# Designing a minibinder against a DUF473 domain-containing protein

Our target was a DUF473 domain-containing protein from the TACK group.

Target sequence: MRMEEYKIAVVISSGRAVISLLRYLSPLTSERIAMSLPLEGIVVNAGNAIYISLDIEGTLEGVTNQLKAGEVGMNVERKMMIIALRNIKLDFRATRLGIVREGLEVISAAKTGEKARIERI

Starting binder: MTREEKYEALQEVLSEHPSLIPQAADAVKKGYEATALIKLSDNTLRFELENSKGDVFIIEAELDD

This is the structural model for those sequences.
């Protein structure tokens, strides 16, 4: 039986967000992430999106240069997960990963320099 | 500019130029904070960041017209 999604949590000091990694968007990358968890990364809050470093080799697939609010992507070359807080346009190509199911407002309060723990649910 | 104003300026630039985010992440991971914002031209800004030892990290951004 093939998994349709992997549920993961992003845990910061103020709480947690739940993200679904959707295999149809990024079968190689979402599986690589799910199998590598738990991980820890550094947050950069750019106001319109939360970026989290990930030490994972991703694959450029399901390609986009934009994300809608609540969508999750990855800068594969620079190994950063992207959680869009608003509709955003990127000046690089990203892999689509999935969507935030819960806690978008929680993660929006994450501070630059904060460590985020990423866990499989 | 105050420290808060420099931070907000950097955040605004990063939101408009997401390809700079990895440099910002590296600087923050290494303990750097913004200490100067310099307009190099009408279209180019330079952020200088320093750590507690006084080492300098530089981020330059080209702005849209």
């Amino acid at each position: 039986m093939r998994m349709e999604e992997y549920k993961i949590a992003v845990v910061i000091s103020s709480g947690r967000a739940v993200i679904s990694l959707l295999r149809y968007l990024s079968p190689l990358t979402s599986e690589r992430i799910a199998m590598s968890l738990p991980l820890e990364g550094i947050v950069v809050n750019a106001g319109n999106a939360i970026y989290i470093s990930l030490d994972i080799e991703g694959t450029l697939e399901g390609v986009t240069n934009q994300l809608k609010a609540g969508e999750v992507g990855m800068n594969v070359e620079r190994k950063m997960m992207i959680i869009a807080l608003r509709n955003i346009k990127l000046d690089f190509r990203a892999t689509r990963l999935g969507i935030v199911r819960e806690g978008l407002e929680v993660i929006s309060a994450a501070k630059t320099g904060e460590k985020a723990r990423i866990e499989r649910i | 500019m105050t420290r808060e104003e420099k931070y907000e300026a950097l955040q605004e630039v990063l939101s408009e130029h997401p390809s700079l985010i990895p440099q910002a992440a590296d600087a923050v991971k290494k303990g750097y904070e913004a200490t100067a914002l310099i307009k190099l031209s009408d279209n180019t800004l330079r952020f200088e960041l320093e750590n507690s030892k006084g080492d300098v990290f530089i981020i330059e951004a080209e702005l849209d017209d």

Every structure and binding change you will hear about was predicted by computation, not measured.

## The second helix and the target's strands

We began with Tyr7 to Trp, Gln11 to Met, Ile21 to Tyr and Ala24 to Lys. Against the starting design, our reference, predicted binding was far weaker, and the variant had no reliable placement. On the binder's first helix, Tyr7 had hydrogen-bonded to target Thr112, and Gln11 to the backbone of target Asn45. On its second, Ile21 had rested against target Val44, Tyr51 and Met80. Lost bonds or added bulk could have been responsible.

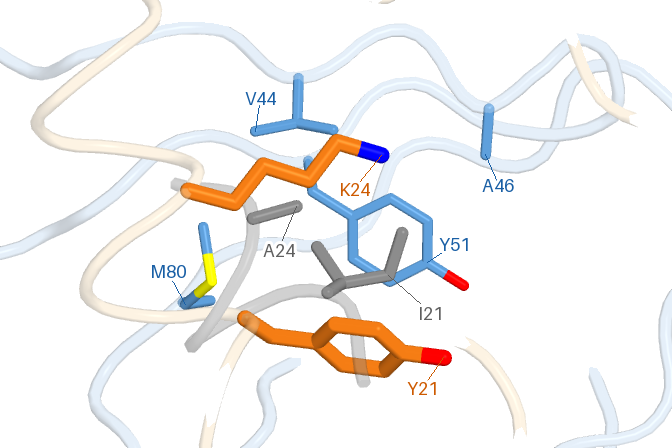
Ile21 to Tyr and Ala24 to Lys, laid onto the earlier pose near target Val44, Tyr51 and Met80, with old side chains gray, new ones orange and target residues blue. In every panel, a dashed line is a polar contact in that particular model; the text follows the consensus of the predictions, so the two can differ.

Next came the binder carrying only Ile21 to Leu, which was predicted to bind far less well than the reference. Its position on the target became uncertain. Leucine is as large and greasy as isoleucine but branches one carbon farther out, so this patch of the target's strands seemed sensitive to shape.

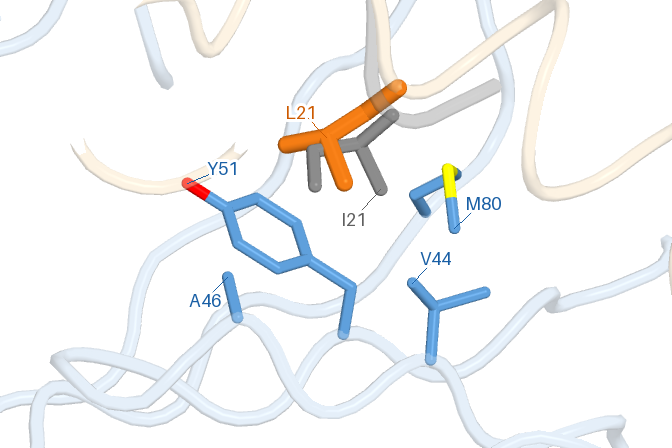
Ile21 to Leu beside target Val44, Ala46, Tyr51 and Met80.

After Ile21 to Val, predicted binding was far stronger, and this variant became the reference. Valine still met target Val44, Tyr51 and Met80, although binder Pro18 slipped away from target Asp91. Valine keeps isoleucine's branch next to the backbone and is one carbon shorter, which may have let the helix sit more comfortably.

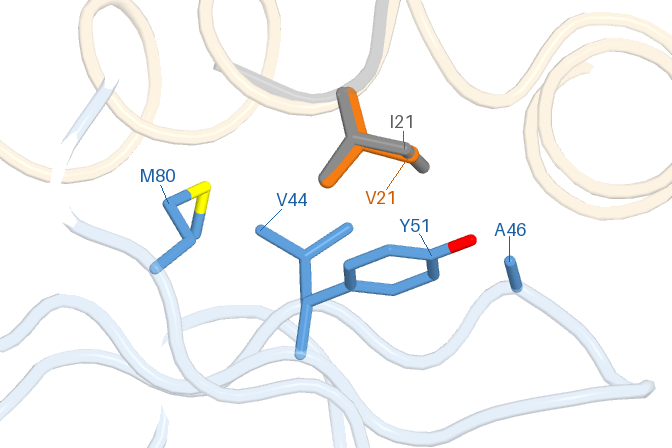
Ile21 to Val beside target Val44, Ala46, Tyr51 and Met80.

Then Pro18 to Gln, versus the new reference: far weaker in the prediction. At the start of the binder's second helix, proline had touched target Leu90. Glutamine instead hydrogen-bonded to target Asn48 and Tyr51, while binder Tyr7 and Gln11 lost their bonds to the target's backbone. The new bonds apparently did not repay what was given up.

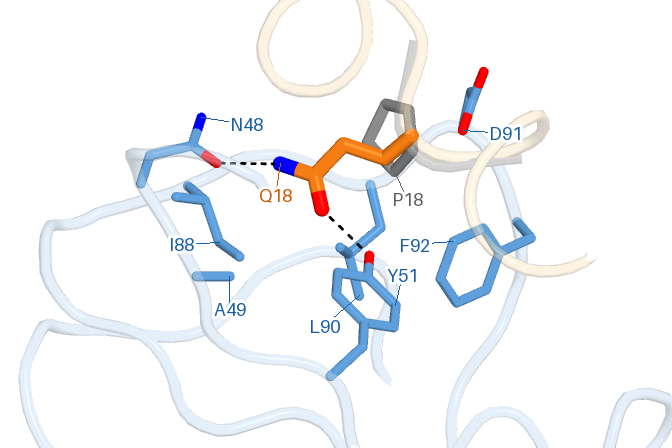
Pro18 to Gln among target Asn48, Tyr51, Leu90 and Asp91.

The binder carrying Val21 to Gln fell far short of the reference in predicted binding, with no dependable docking. Burying a longer, polar side chain against target Val44, Tyr51 and Met80 would mean stripping water from its amide, probably with little in return.

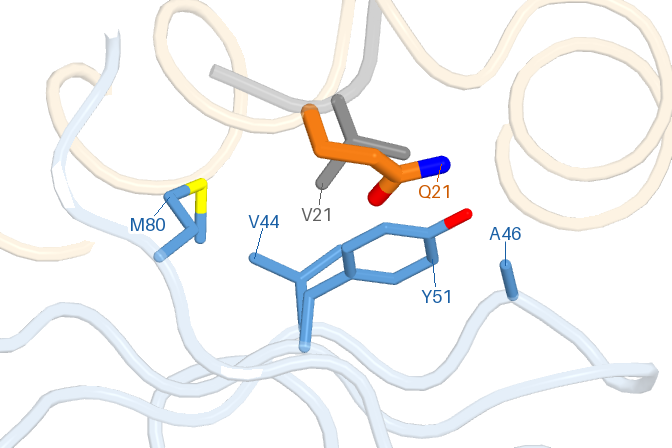
Val21 to Gln facing target Val44, Tyr51 and Met80.

## Where the two helices meet the target's loops

After Gln11 to Val, Pro18 to His, Ser19 to Asn and Ala25 to Phe, predicted binding was weaker. Binder Phe25 spread well beyond alanine's partner, target Met80, across the neighboring strands, and His18 traded target Leu90 for bonds to Asn48 and Tyr51. But binder Val11 and Asn19 only grazed the target, where their predecessors had bonded to Asn45 and Asp91. Those losses may have outweighed the wider coverage.

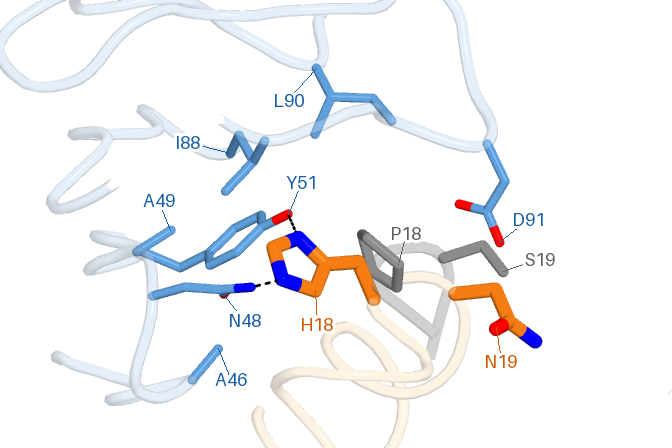
Pro18 to His and Ser19 to Asn near target Asn48, Tyr51, Leu90 and Asp91.

Now Tyr7 to Asn, Leu14 to Met, Pro18 to Ile and Pro22 to Asp, against the reference: far weaker predicted binding, and no trustworthy arrangement. The original binder residues had touched target Thr112, Ala46, Leu90, and Arg78 with Met80, respectively. Removing both prolines might also have altered the start of the second helix, but we could not separate these effects.

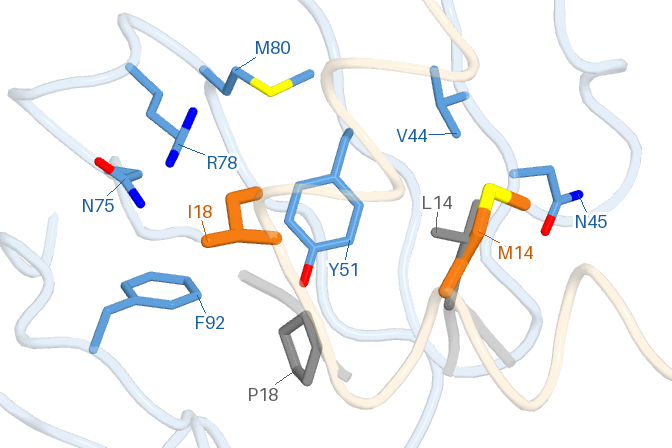
Pro18 to Ile and Leu14 to Met, with target Val44, Asn45, Tyr51, Met80 and Phe92.

A variant with Leu14 to Ala, Pro18 to Glu, Ser19 to Met and Val21 to Gly was predicted to bind far more poorly than the reference. It found no clear seat. Glycine removed the side chain that had met the target's strands, alanine shortened the reach toward target Ala46, and methionine lacked serine's hydroxyl for target Asp91. Any of these could have mattered.

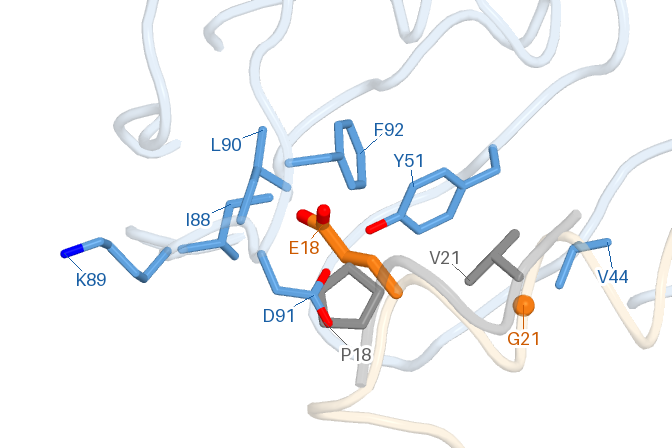
Val21 to Gly and Pro18 to Glu, laid onto the earlier pose near target Val44, Tyr51, Leu90 and Asp91.

Binding after Ser15 to Val alone was computed to be far weaker. At the end of the binder's first helix, serine's backbone had hydrogen-bonded to target Asn48. Valine merely leaned against that residue, and binder Tyr7 lost its bond to target Thr112. A branched side chain may have crowded the loop and shifted the helix.

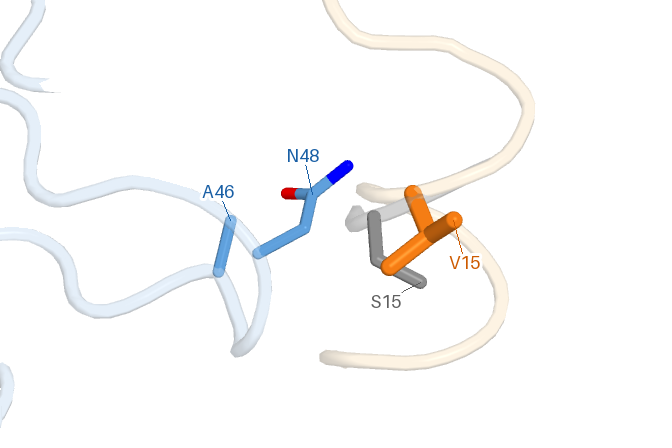
Ser15 to Val beside target Ala46 and Asn48.

Next, Gln11 to Ser, Ser15 to His, Pro18 to Trp and Val28 to Gln, versus the reference: far weaker in the model, with the docking unresolved. Large rings replaced the compact binder residues beside target Asn48 and Leu90, and an amide replaced the valine against target Gly113. Crowding was plausible, though no single swap could be blamed.

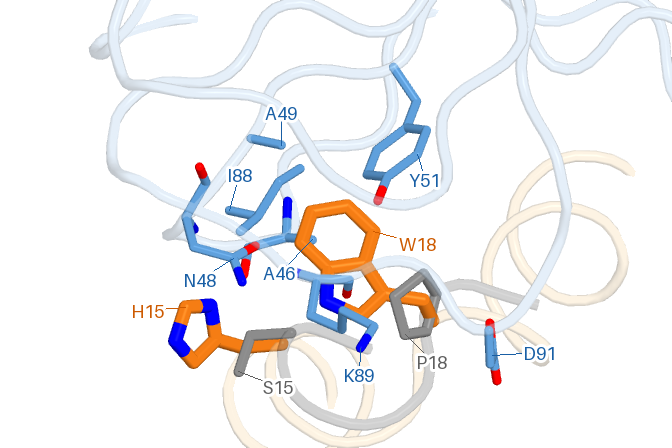
Pro18 to Trp and Ser15 to His, laid onto the earlier pose near target Ala46, Asn48, Tyr51 and Asp91.

## Along the face of the second helix

The binder carrying Tyr7 to Leu, Ser19 to Val, Val21 to Glu and Ala24 to Val came out far below the reference in predicted binding. The model could not place it with confidence. The hydroxyls of binder Tyr7 and Ser19, near target Thr112 and Asp91, were gone, and position 21 now offered a charge to a largely nonpolar patch, which was likely costly.

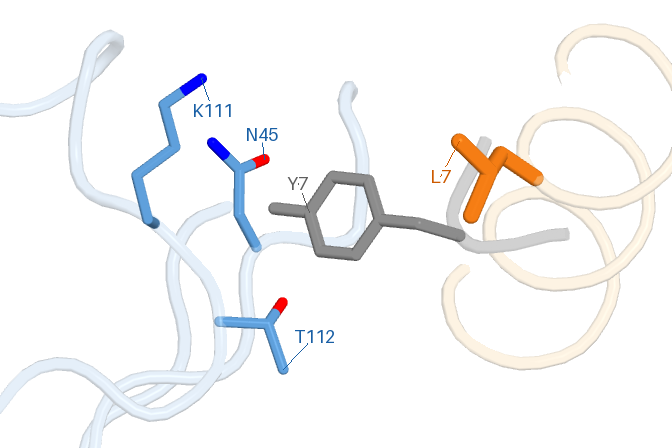
Tyr7 to Leu, laid onto the earlier pose beside target Asn45, Lys111 and Thr112.

After Leu14 to Ile, Pro22 to Tyr, Asp26 to Lys and Lys29 to Leu, expected binding was far weaker, and no convincing complex emerged. Binder Asp26 had formed a salt bridge with target Arg78, which lysine would tend to repel. Tyrosine also added bulk where proline had met target Arg78 and Met80. Both were reasonable suspects, neither tested alone.

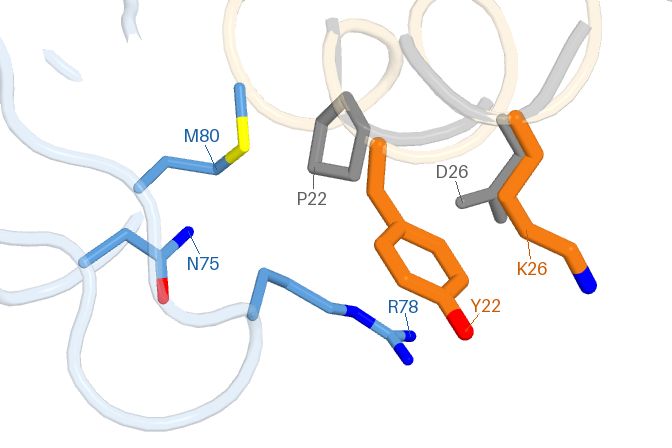
Pro22 to Tyr and Asp26 to Lys near target Asn75, Arg78 and Met80.

Then Pro18 to Lys, Pro22 to Glu, Ala24 to Leu and Ala25 to Met, against the reference: far weaker predicted binding. Yet binder Lys18 bonded to the backbone of target Lys89, Glu22 made a salt bridge with target Arg78, and Leu24 and Met25 covered more surface than the alanines had. Meanwhile, the prolines' contacts with target Leu90 and Met80 disappeared, as did the bonds from binder Tyr7 and Gln11. A bulkier second helix may have displaced the first.

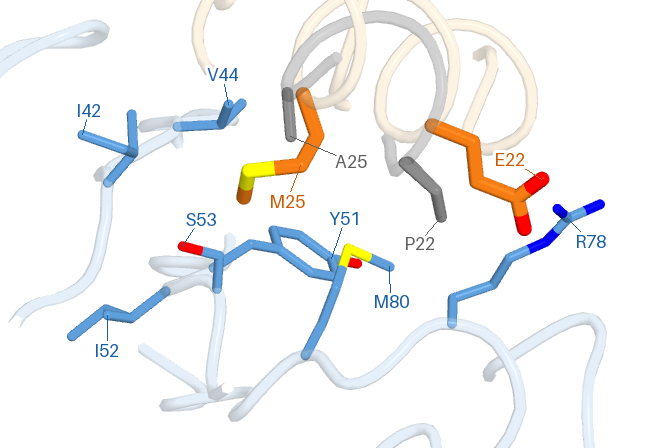
Ala25 to Met and Pro22 to Glu, with target Val44, Tyr51, Ser53, Arg78 and Met80.

## From the loops across to the strands

A variant with Lys6 to Leu, Ser15 to Ala, Pro18 to Gln and Phe57 to Arg outperformed the reference in predicted binding and replaced it, so all four swaps were carried forward. Where proline had touched target Leu90, binder Gln18 now lay along Leu90, Asp91 and Phe92 and bonded to the backbones of Lys89 and Asp91. Binder Ala15 only brushed the target, and positions 6 and 57 made no lasting contact before or after. Binder Tyr7, Gln11, Ala15 and Ser19 gave up hydrogen bonds.

Remember that Pro18 to Gln alone had pointed toward target Asn48 and Tyr51, with far weaker predicted binding. Its companions may have let it turn toward the other loop, but the credit belonged to the combination.

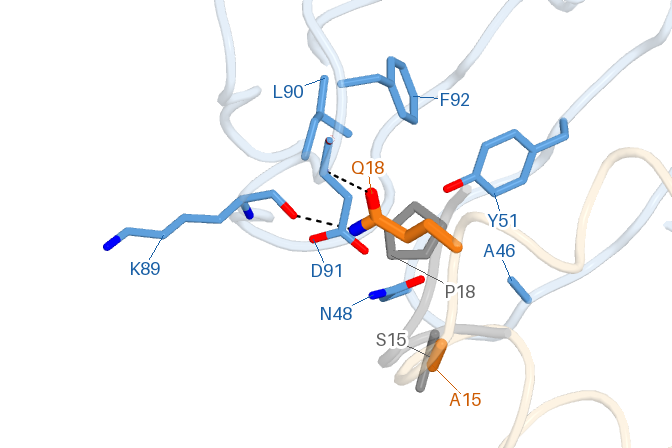
Pro18 to Gln and Ser15 to Ala among target Asn48, Lys89, Leu90, Asp91 and Phe92.

From that reference, binding after Gln11 to Ser, Ala25 to Val, Val28 to Ile and Lys29 to Arg was predicted to be far weaker. Binder Ser11 and Arg29 gained hydrogen bonds, and Val25 reached more of the strands. However, Ile28 lost valine's contacts with target Thr112 and Gly113, Val21 left target Val44, and Gln18 drew back from target Asp91 and Phe92. The larger side chains perhaps propped the helix away.

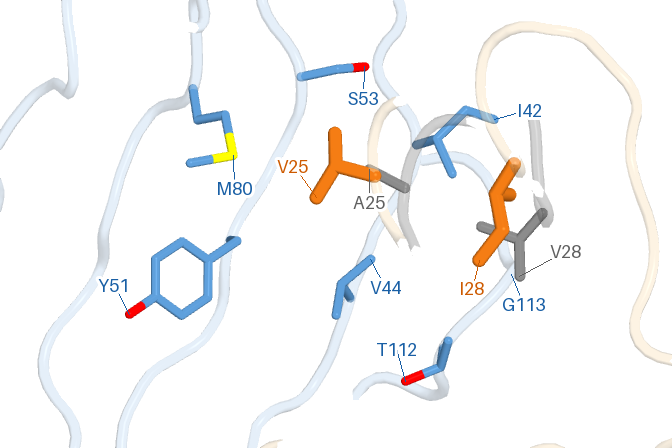
Val28 to Ile and Ala25 to Val, with target Ile42, Val44, Met80, Thr112 and Gly113.

Now Val21 to Ala, versus the reference: far weaker by prediction. Alanine kept target Tyr51 but lost Val44 and Met80, and binder Gln11 and Gln18 lost some loop contacts. A new salt bridge from binder Glu4 to target Lys111 did not compensate. Shortening isoleucine to valine had helped, but alanine seemed too small to fill the space.

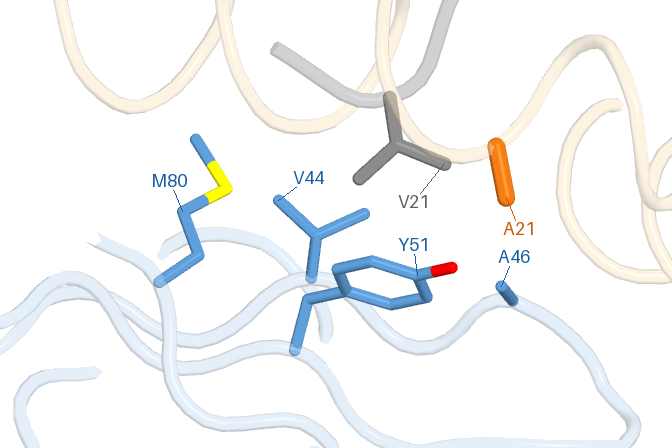
Val21 to Ala beside target Val44, Ala46, Tyr51 and Met80.

The binder carrying Leu14 to Ala, Ser19 to Gly, Val21 to Asp and Val28 to Leu trailed far behind the reference in predicted binding and had no settled orientation. Aspartate brought a charge to the nonpolar patch, probably a heavy penalty. Binder Leu14's contact with target Ala46 and Val28's fit against target Ile42, Thr112 and Gly113 were also at stake.

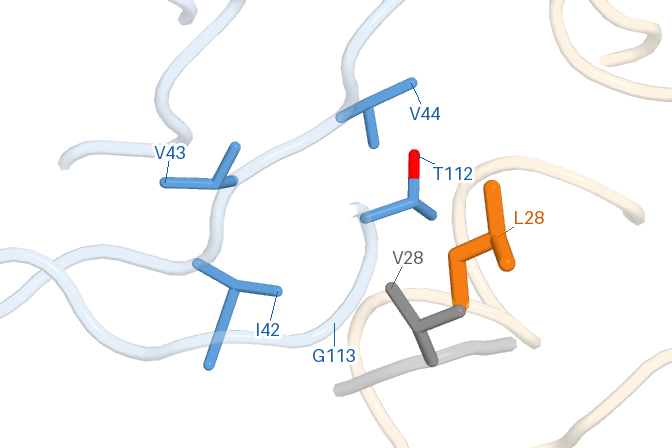
Val28 to Leu, laid onto the earlier pose near target Ile42, Val44, Thr112 and Gly113.

## The whole interface

The best design combined Ile21 to Val with Lys6 to Leu, Ser15 to Ala, Pro18 to Gln and Phe57 to Arg. It was predicted to bind far more strongly than the starting design, with a confidently modelled interface.

Final binder: MTREELYEALQEVLAEHQSLVPQAADAVKKGYEATALIKLSDNTLRFELENSKGDVRIIEAELDD

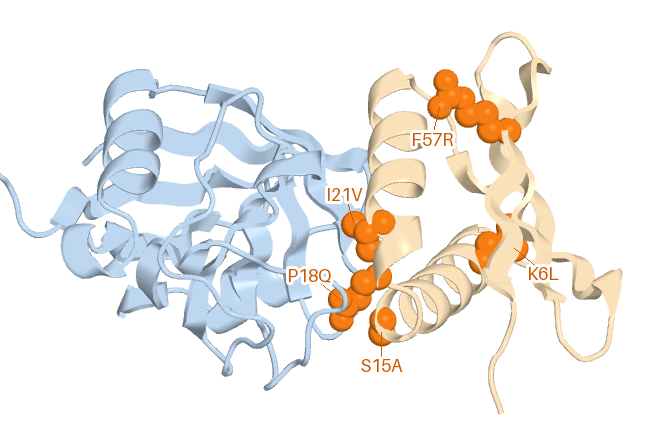
The final complex, with the target pale blue, the binder pale orange and the side chains that differ from the start as orange spheres.

So what did this target want? Above all, the predictions favored a small, branched, nonpolar side chain at binder position 21, against target Val44, Tyr51 and Met80. Valine did best, while isoleucine, leucine, alanine and glutamine each fared far worse in direct comparisons.

Around it, they favored a compact second helix: Pro22 against target Arg78, Ala25 against Met80, and Val28 against Ile42, Thr112 and Gly113, with the long side chain of Lys29 also meeting Ile42. On the first helix, aromatic Tyr7 met target Thr112, polar Gln11 lay along Asn45 to Gly47, and nonpolar Leu14 met Ala46. These positions were changed only in groups, so that evidence was softer.

At the loops, the predictions favored a small residue at binder position 15, and glutamine at 18 only alongside its companion swaps, where it bonded to the backbone of target Lys89 and Asp91. They argued against valine at 15, polarity or charge at 21, probably extra bulk at 25 and 28, and new contacts bought by disturbing the fit elsewhere.